Student: A tryptophan sits on a helix in this site on ATP synthase subunit delta, from the PVC group. The binder is a 64-residue minibinder with two helices.

Target: MSANQLAERYGRALWLLAEQQAQPHNCVEELKGLAALIERTPELRDCLDNPTIPVNAKQAVLDKIAAPWLQPLTRNFVSLLLRNRRAALLAKIAQVLEAKRDAAEGLLKVQVASALPMAAAEETDLQRRLSRWLNKKVQLQVTQMPELLVGIIIRVGDHLIDGSGRGQIARLREVLST

Starting binder: MLSKKEKKILKLMKSFEKDLQAMYKEYEEFIEKNKLSKKEIKIYAKFFRKELFKKLDLYAEKAQ

Predicted starting complex, target first:
Amino acid sequence: MSANQLAERYGRALWLLAEQQAQPHNCVEELKGLAALIERTPELRDCLDNPTIPVNAKQAVLDKIAAPWLQPLTRNFVSLLLRNRRAALLAKIAQVLEAKRDAAEGLLKVQVASALPMAAAEETDLQRRLSRWLNKKVQLQVTQMPELLVGIIIRVGDHLIDGSGRGQIARLREVLST
Amino acid sequence: MLSKKEKKILKLMKSFEKDLQAMYKEYEEFIEKNKLSKKEIKIYAKFFRKELFKKLDLYAEKAQ
């Protein structure tokens, strides 16, 4: 079972438990917060990933750092991950939980890469038009990529709308370099 | 599994992508043929964006 498949399994199980206890929002935010802390703290990440460090020592570190702001469900889930030596999956599991919360709220995150800067009014217009098409609330994440010339790339989940020359140019370069 | 509505939206995404790629090719060819300056390309990119928004409206209606 791949790491992504395993993270999906853990995330689904935690999401169902959080819904049953009527605290899915708290659980999502707490796990995201812990994942962000680990990401920005290399010493903590190295500790959790080090197989020579006993699980109870890892638990003690996390209890000291995170216990003040973790609800029991989230804390118990993290303890389960430590006991199963799956702490490295925590960031992926947090992403799975966030996706499930967004789906439950009807929120769809859409990534947009654009050649020119997009003014706030233009982002609002694009968001409104995409929301109408996709029949979901859309949250845009817009980045500028000047190399697109005039084009735009829109990512909706696993689906990509490539309205640029980059895809065709990259394919041509791949063919020429073989 | 995908619902009937979701399958329709995905099919329209592929059509929209083809429309944008055709539109991009026309703009790119015009820019290259006429050797437009950086400032002129910015003006042209605004027209491309307006056309993209029109296409979004059309595809939103098709998805209804």
């Amino acid at each position: 079972m791949s790491a992504n498949q395993l993270a999906e399994r853990y995330g689904r199980a935690l999401w169902l438990l959080a819904e049953q206890q009527a605290q899915p929002h708290n659980c999502v935010e707490e796990l995201k917060g812990l994942a962000a802390l680990i990401e920005r703290t290399p010493e903590l990440r190295d500790c959790l990933d080090n197989p020579t460090i006993p699980v109870n020592a890892k638990q003690a570190v996390l209890d000291k750092i995170a216990a003040p702001w973790l609800q029991p469900l989230t804390r118990n889930f993290v303890s389960l991950l430590l006991r199963n030596r799956r702490a490295a999956l925590l960031a992926k599991i947090a992403q799975v939980l966030e996706a499930k919360r967004d789906a439950a709220e009807g929120l769809l995150k859409v990534q947009v890469a654009s050649a020119l800067p997009m003014a706030a009014a233009e982002e609002t217009d694009l968001q409104r038009r995409l929301s109408r098409w996709l029949n979901k609330k859309v949250q845009l994440q817009v980045t500028q990529m000047p190399e697109l010339l005039v084009g735009i790339i829109i990512r909706v989940g696993d689906h990509l709308i490539d309205g640029s020359g980059r895809g065709q140019i990259a394919r041509l370069r791949e063919v020429l370099s073989t | 599994m995908l619902s009937k509505k979701e399958k329709k939206i995905l099919k329209l995404m592929k059509s929209f992508e083809k429309d944008l790629q055709a539109m991009y090719k026309e703009y790119e060819e015009f820019i290259e043929k006429n050797k437009l300056s950086k400032k002129e390309i910015k003006i042209y990119a605004k027209f491309f964006r307006k056309e993209l928004f029109k296409k979004l409206d059309l595809y939103a209606e098709k998805a209804q």

How should I read the results?

Tutor: Every structure and binding effect here is computed, so however believable, none is a measurement. Each round is compared with the parent sequence, the best design so far.

Student: What does Y24N do in the binder's first helix?

Tutor: It ranks higher and joins the parent sequence. Tyrosine lies against the target's V150, S164 and G165, while asparagine keeps only S164. A smaller polar side chain may suit this loop better than a bulky ring.

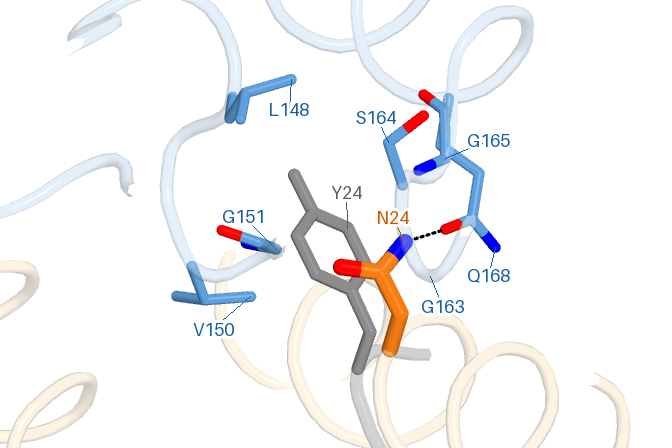
Y24N near target V150, S164 and G165, with the old side chain gray, the new one orange and target residues blue. Throughout, dashed lines are the polar contacts of just the one model drawn; the discussion ignores those that don't recur across predictions.

Student: And K5R, E28M and L36A together?

Tutor: Predicted affinity rises, and all three carry forward. In the first helix, E28 only grazes the target, whereas methionine settles against its L149 and V150, plausibly a better match for these nonpolar residues. Position 5 still meets target N135, and loop position 36 has no lasting contact either way. No single edit can claim the gain.

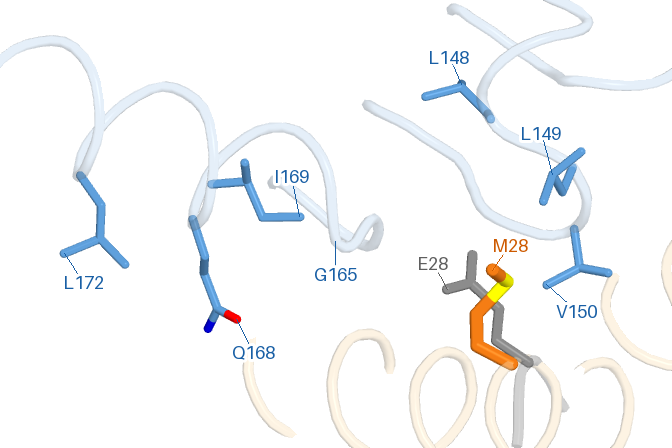
E28M beside target L149 and V150.

Student: What about Y59W in the second helix?

Tutor: That ranks far lower. Both rings contact the target's tryptophan, W133, so the contacts leave the drop unexplained. The larger ring may fit awkwardly.

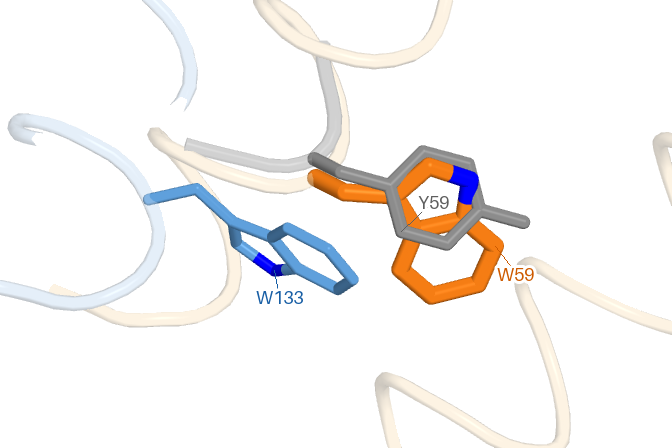
Y59W beside target W133.

Student: How do E17Q, I41Q and K42E fare?

Tutor: Predicted affinity falls sharply. Q17 keeps glutamate's hydrogen bond to the target's D162 backbone. In the second helix, however, position 41 loses target L149, position 42 loses L116, and the binder's A45 and F48 both lose V150. Weaker nonpolar packing is a likely cause, though the edits are not separated.

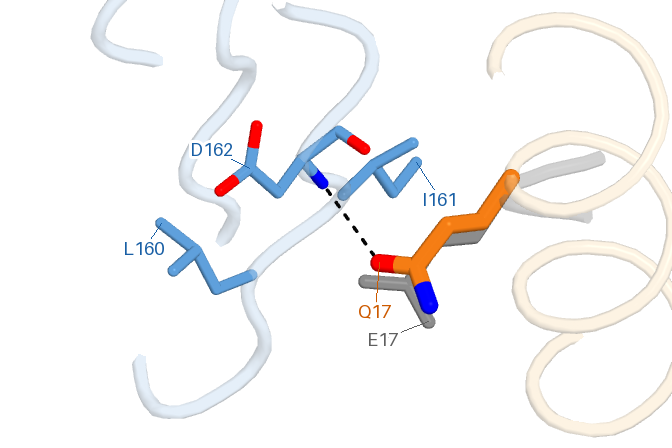
E17Q near target I161 and D162.

Student: What happens with F16D?

Tutor: It ranks much lower, with no reliable bound structure. In the parent sequence, this first-helix phenylalanine rests against target W133 and I161. Aspartate presumably removes that packing and puts a charge on a greasy surface.

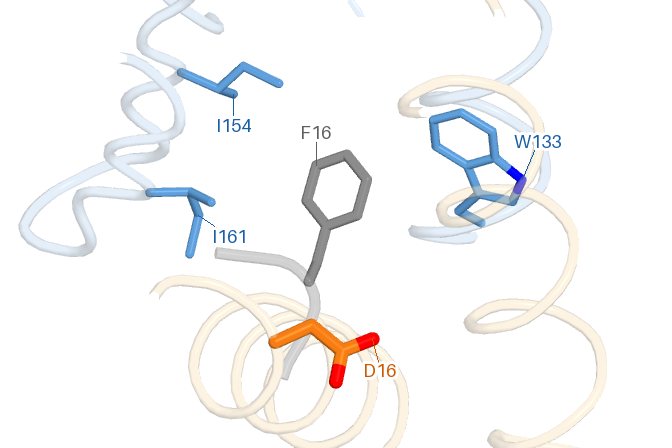
F16D with target W133, I154 and I161.

Student: Suppose we combine L12Y, K38E, L56I and A63S?

Tutor: The combination ranks higher, and all four enter the parent sequence. In the second helix, I56 keeps leucine's contacts with target R129 and W133 and adds L130. S63 hydrogen-bonds to W133, which alanine only brushes, and the binder's Y59 backbone gains a bond to it too. Y12 has less contact with W133 than leucine, and position 38 stays off the target. A better fit around W133 may explain the shared gain.

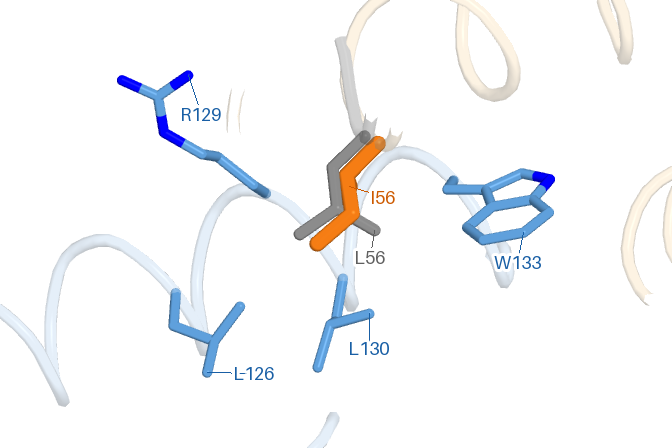
L56I among target R129, L130 and W133.

Student: What comes of E17G, L20Q, R49F and D57E?

Tutor: Predicted affinity falls steeply, and the binder's placement becomes uncertain. In the parent sequence, second-helix R49 hydrogen-bonds to target S114 and the backbones of L116 and P117, and forms a salt bridge with E122. Phenylalanine can do none of that. Glycine removes the E17 side chain and may destabilize the helix, glutamine makes lightly contacting position 20 polar, and D57E lengthens the acid paired with target R129. Any of these could contribute.

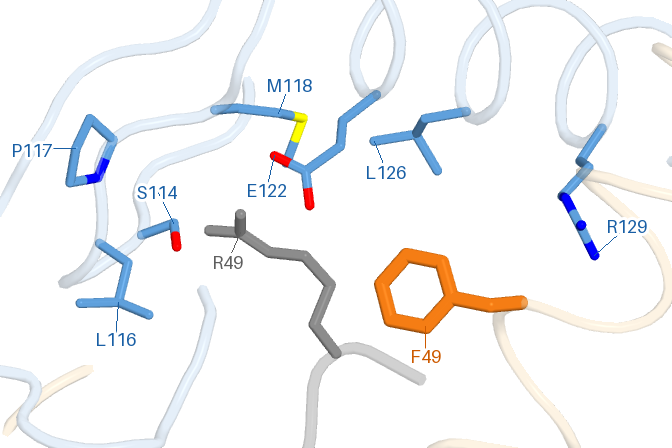
R49F, laid onto the earlier design's pose, near target S114, L116, P117 and E122.

Student: Returning to position 24, what about N24Q?

Tutor: The ranking is about level, so asparagine stays. Glutamine adds hydrogen bonds to the target backbone at V150 and S164, while the binder's A45 loses V150. Either amide seems acceptable here.

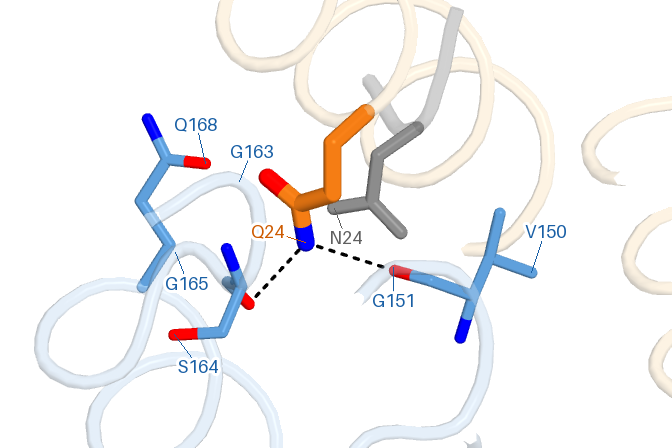
N24Q near target V150 and S164.

Student: How about E17K, Y44L, A45N and Q64N?

Tutor: This set ranks lower. N45 adds hydrogen bonds to the target backbone at L149 and G151, while positions 44 and 64 have little or no contact before or after. K17 loses the bond to the target's D162 backbone, as does the binder's Q21, and its L10 and M13 lose target H159. Loosening along that strand may outweigh the new bonds.

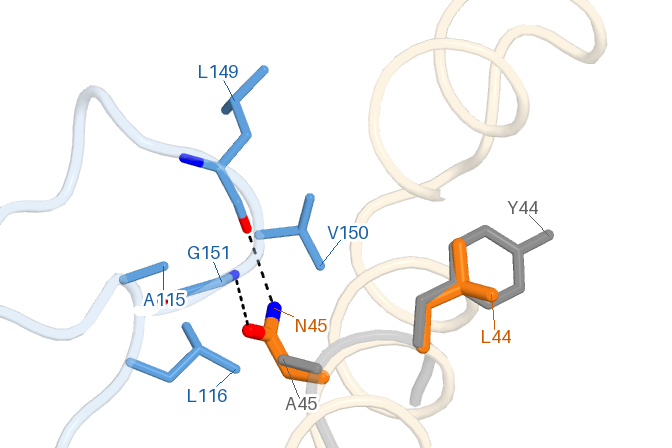
A45N and Y44L near target L149, V150 and G151, with the old binder laid onto the new pose.

Student: What does Y27T change in the first helix?

Tutor: Predicted affinity hardly moves, and tyrosine stays. Threonine still reaches target V150, although the binder's I41 loses L149. The ring appears dispensable.

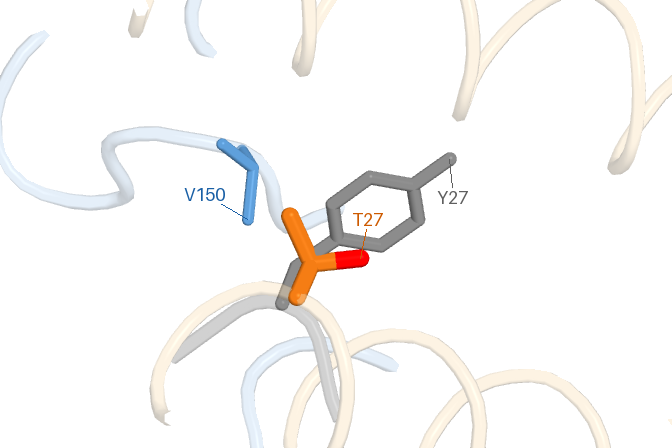
Y27T beside target V150.

Student: And E17D on its own?

Tutor: Predicted affinity falls. Aspartate still contacts target I161, but both it and the binder's Q21 lack the parent sequence's bonds to the D162 backbone. The charge is unchanged, so the shorter reach is the likely problem.

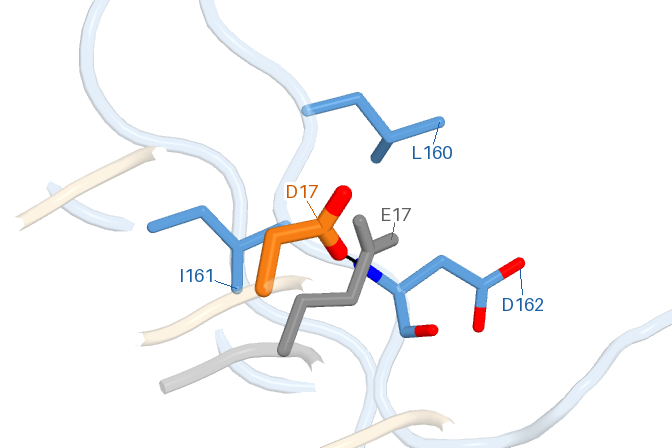
E17D near target I161 and D162.

Student: What about E61R, late in the second helix?

Tutor: It ranks about the same and is not kept. Both side chains only skim target R132, which may be why reversing the charge matters so little.

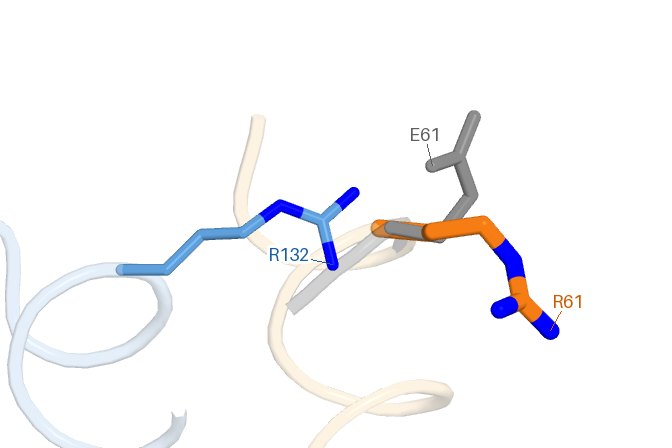
E61R near target R132.

Student: Where does M13F land?

Tutor: Roughly even with the parent sequence, so methionine remains. Phenylalanine keeps this first-helix position's contacts with target W133, V156 and H159 and adds L134 and I161. The patch seems to accept either nonpolar side chain.

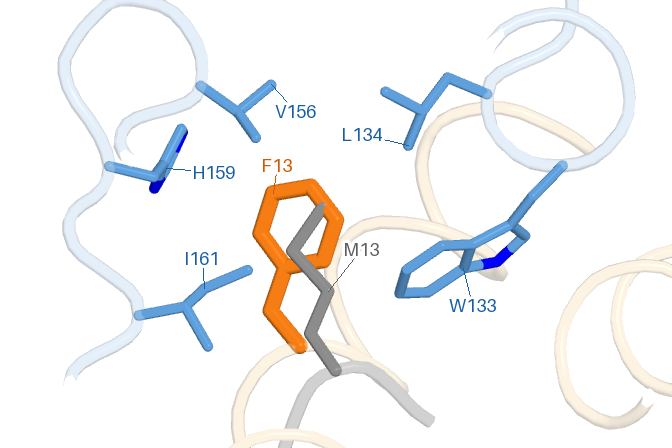
M13F among target W133, L134, V156, H159 and I161.

Student: And Q64D at the binder's tip?

Tutor: Predicted affinity holds steady, and glutamine stays. Aspartate turns a glancing contact with target R132 into a salt bridge, but at a chain end, water and mobility may offset it.

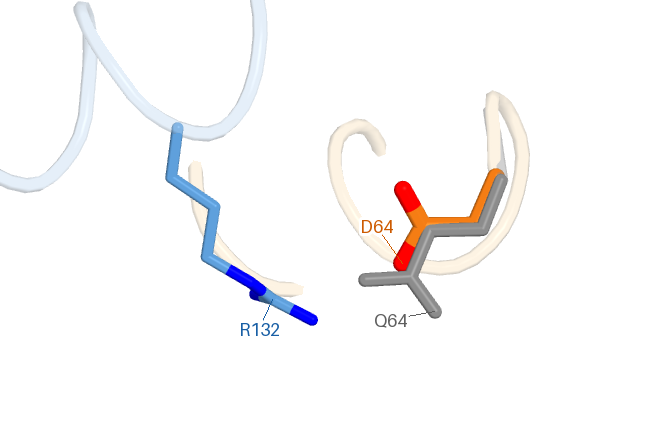
Q64D beside target R132.

Student: What does I9V do?

Tutor: The ranking is essentially unchanged, so isoleucine stays. Both contact target L134 from the first helix, suggesting the extra carbon adds little.

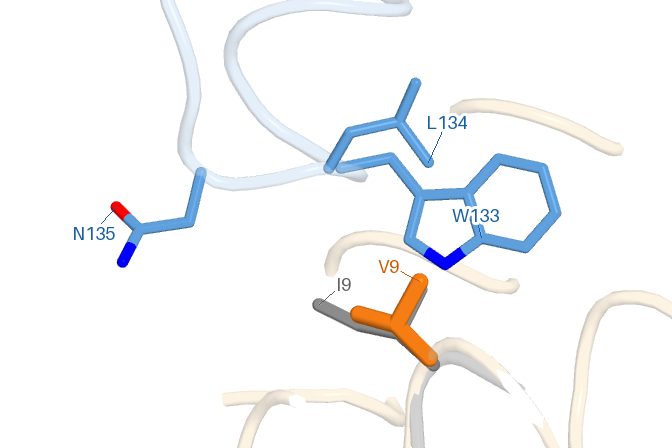
I9V near target W133, L134 and N135.

Student: Which design is best overall?

Tutor: The one carrying K5R, L12Y, Y24N, E28M, L36A, K38E, L56I and A63S. It ranks far higher than the start, with a confidently predicted interface.

Its sequence: MLSKREKKILKYMKSFEKDLQAMNKEYMEFIEKNKASEKEIKIYAKFFRKELFKKIDLYAEKSQ

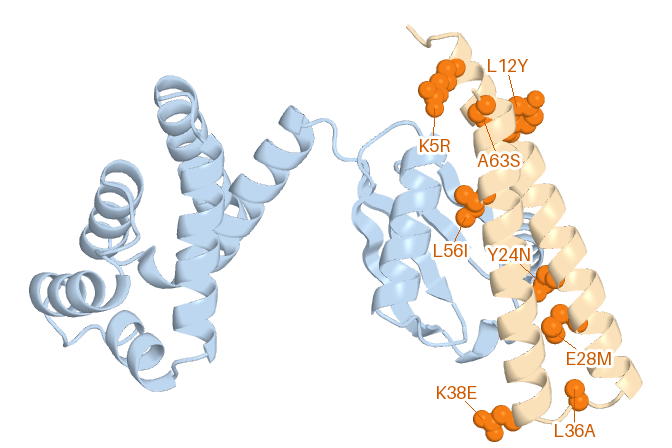
The final complex, with the target pale blue, the binder pale orange and side chains that differ from the start as orange spheres.

Student: So what does this target want from a binder?

Tutor: The predictions favor nonpolar packing around target W133, from binder F16, I56, Y59 and methionine or phenylalanine at 13, with S63 adding a hydrogen bond. Binder M28, I41, A45 and F48 cover the target's L149 and V150 loop, with an amide at 24 nearby. The favored design also keeps E17 and Q21 for the target's D162 backbone, R49 for S114 and E122, and D57 for R129, though the last two pairings are never varied alone. The predictions argue against aspartate at binder position 16 or 17 and tryptophan at 59, and less directly against losing the contacts at 41 and 42. Extra contacts alone do not assure a higher predicted affinity.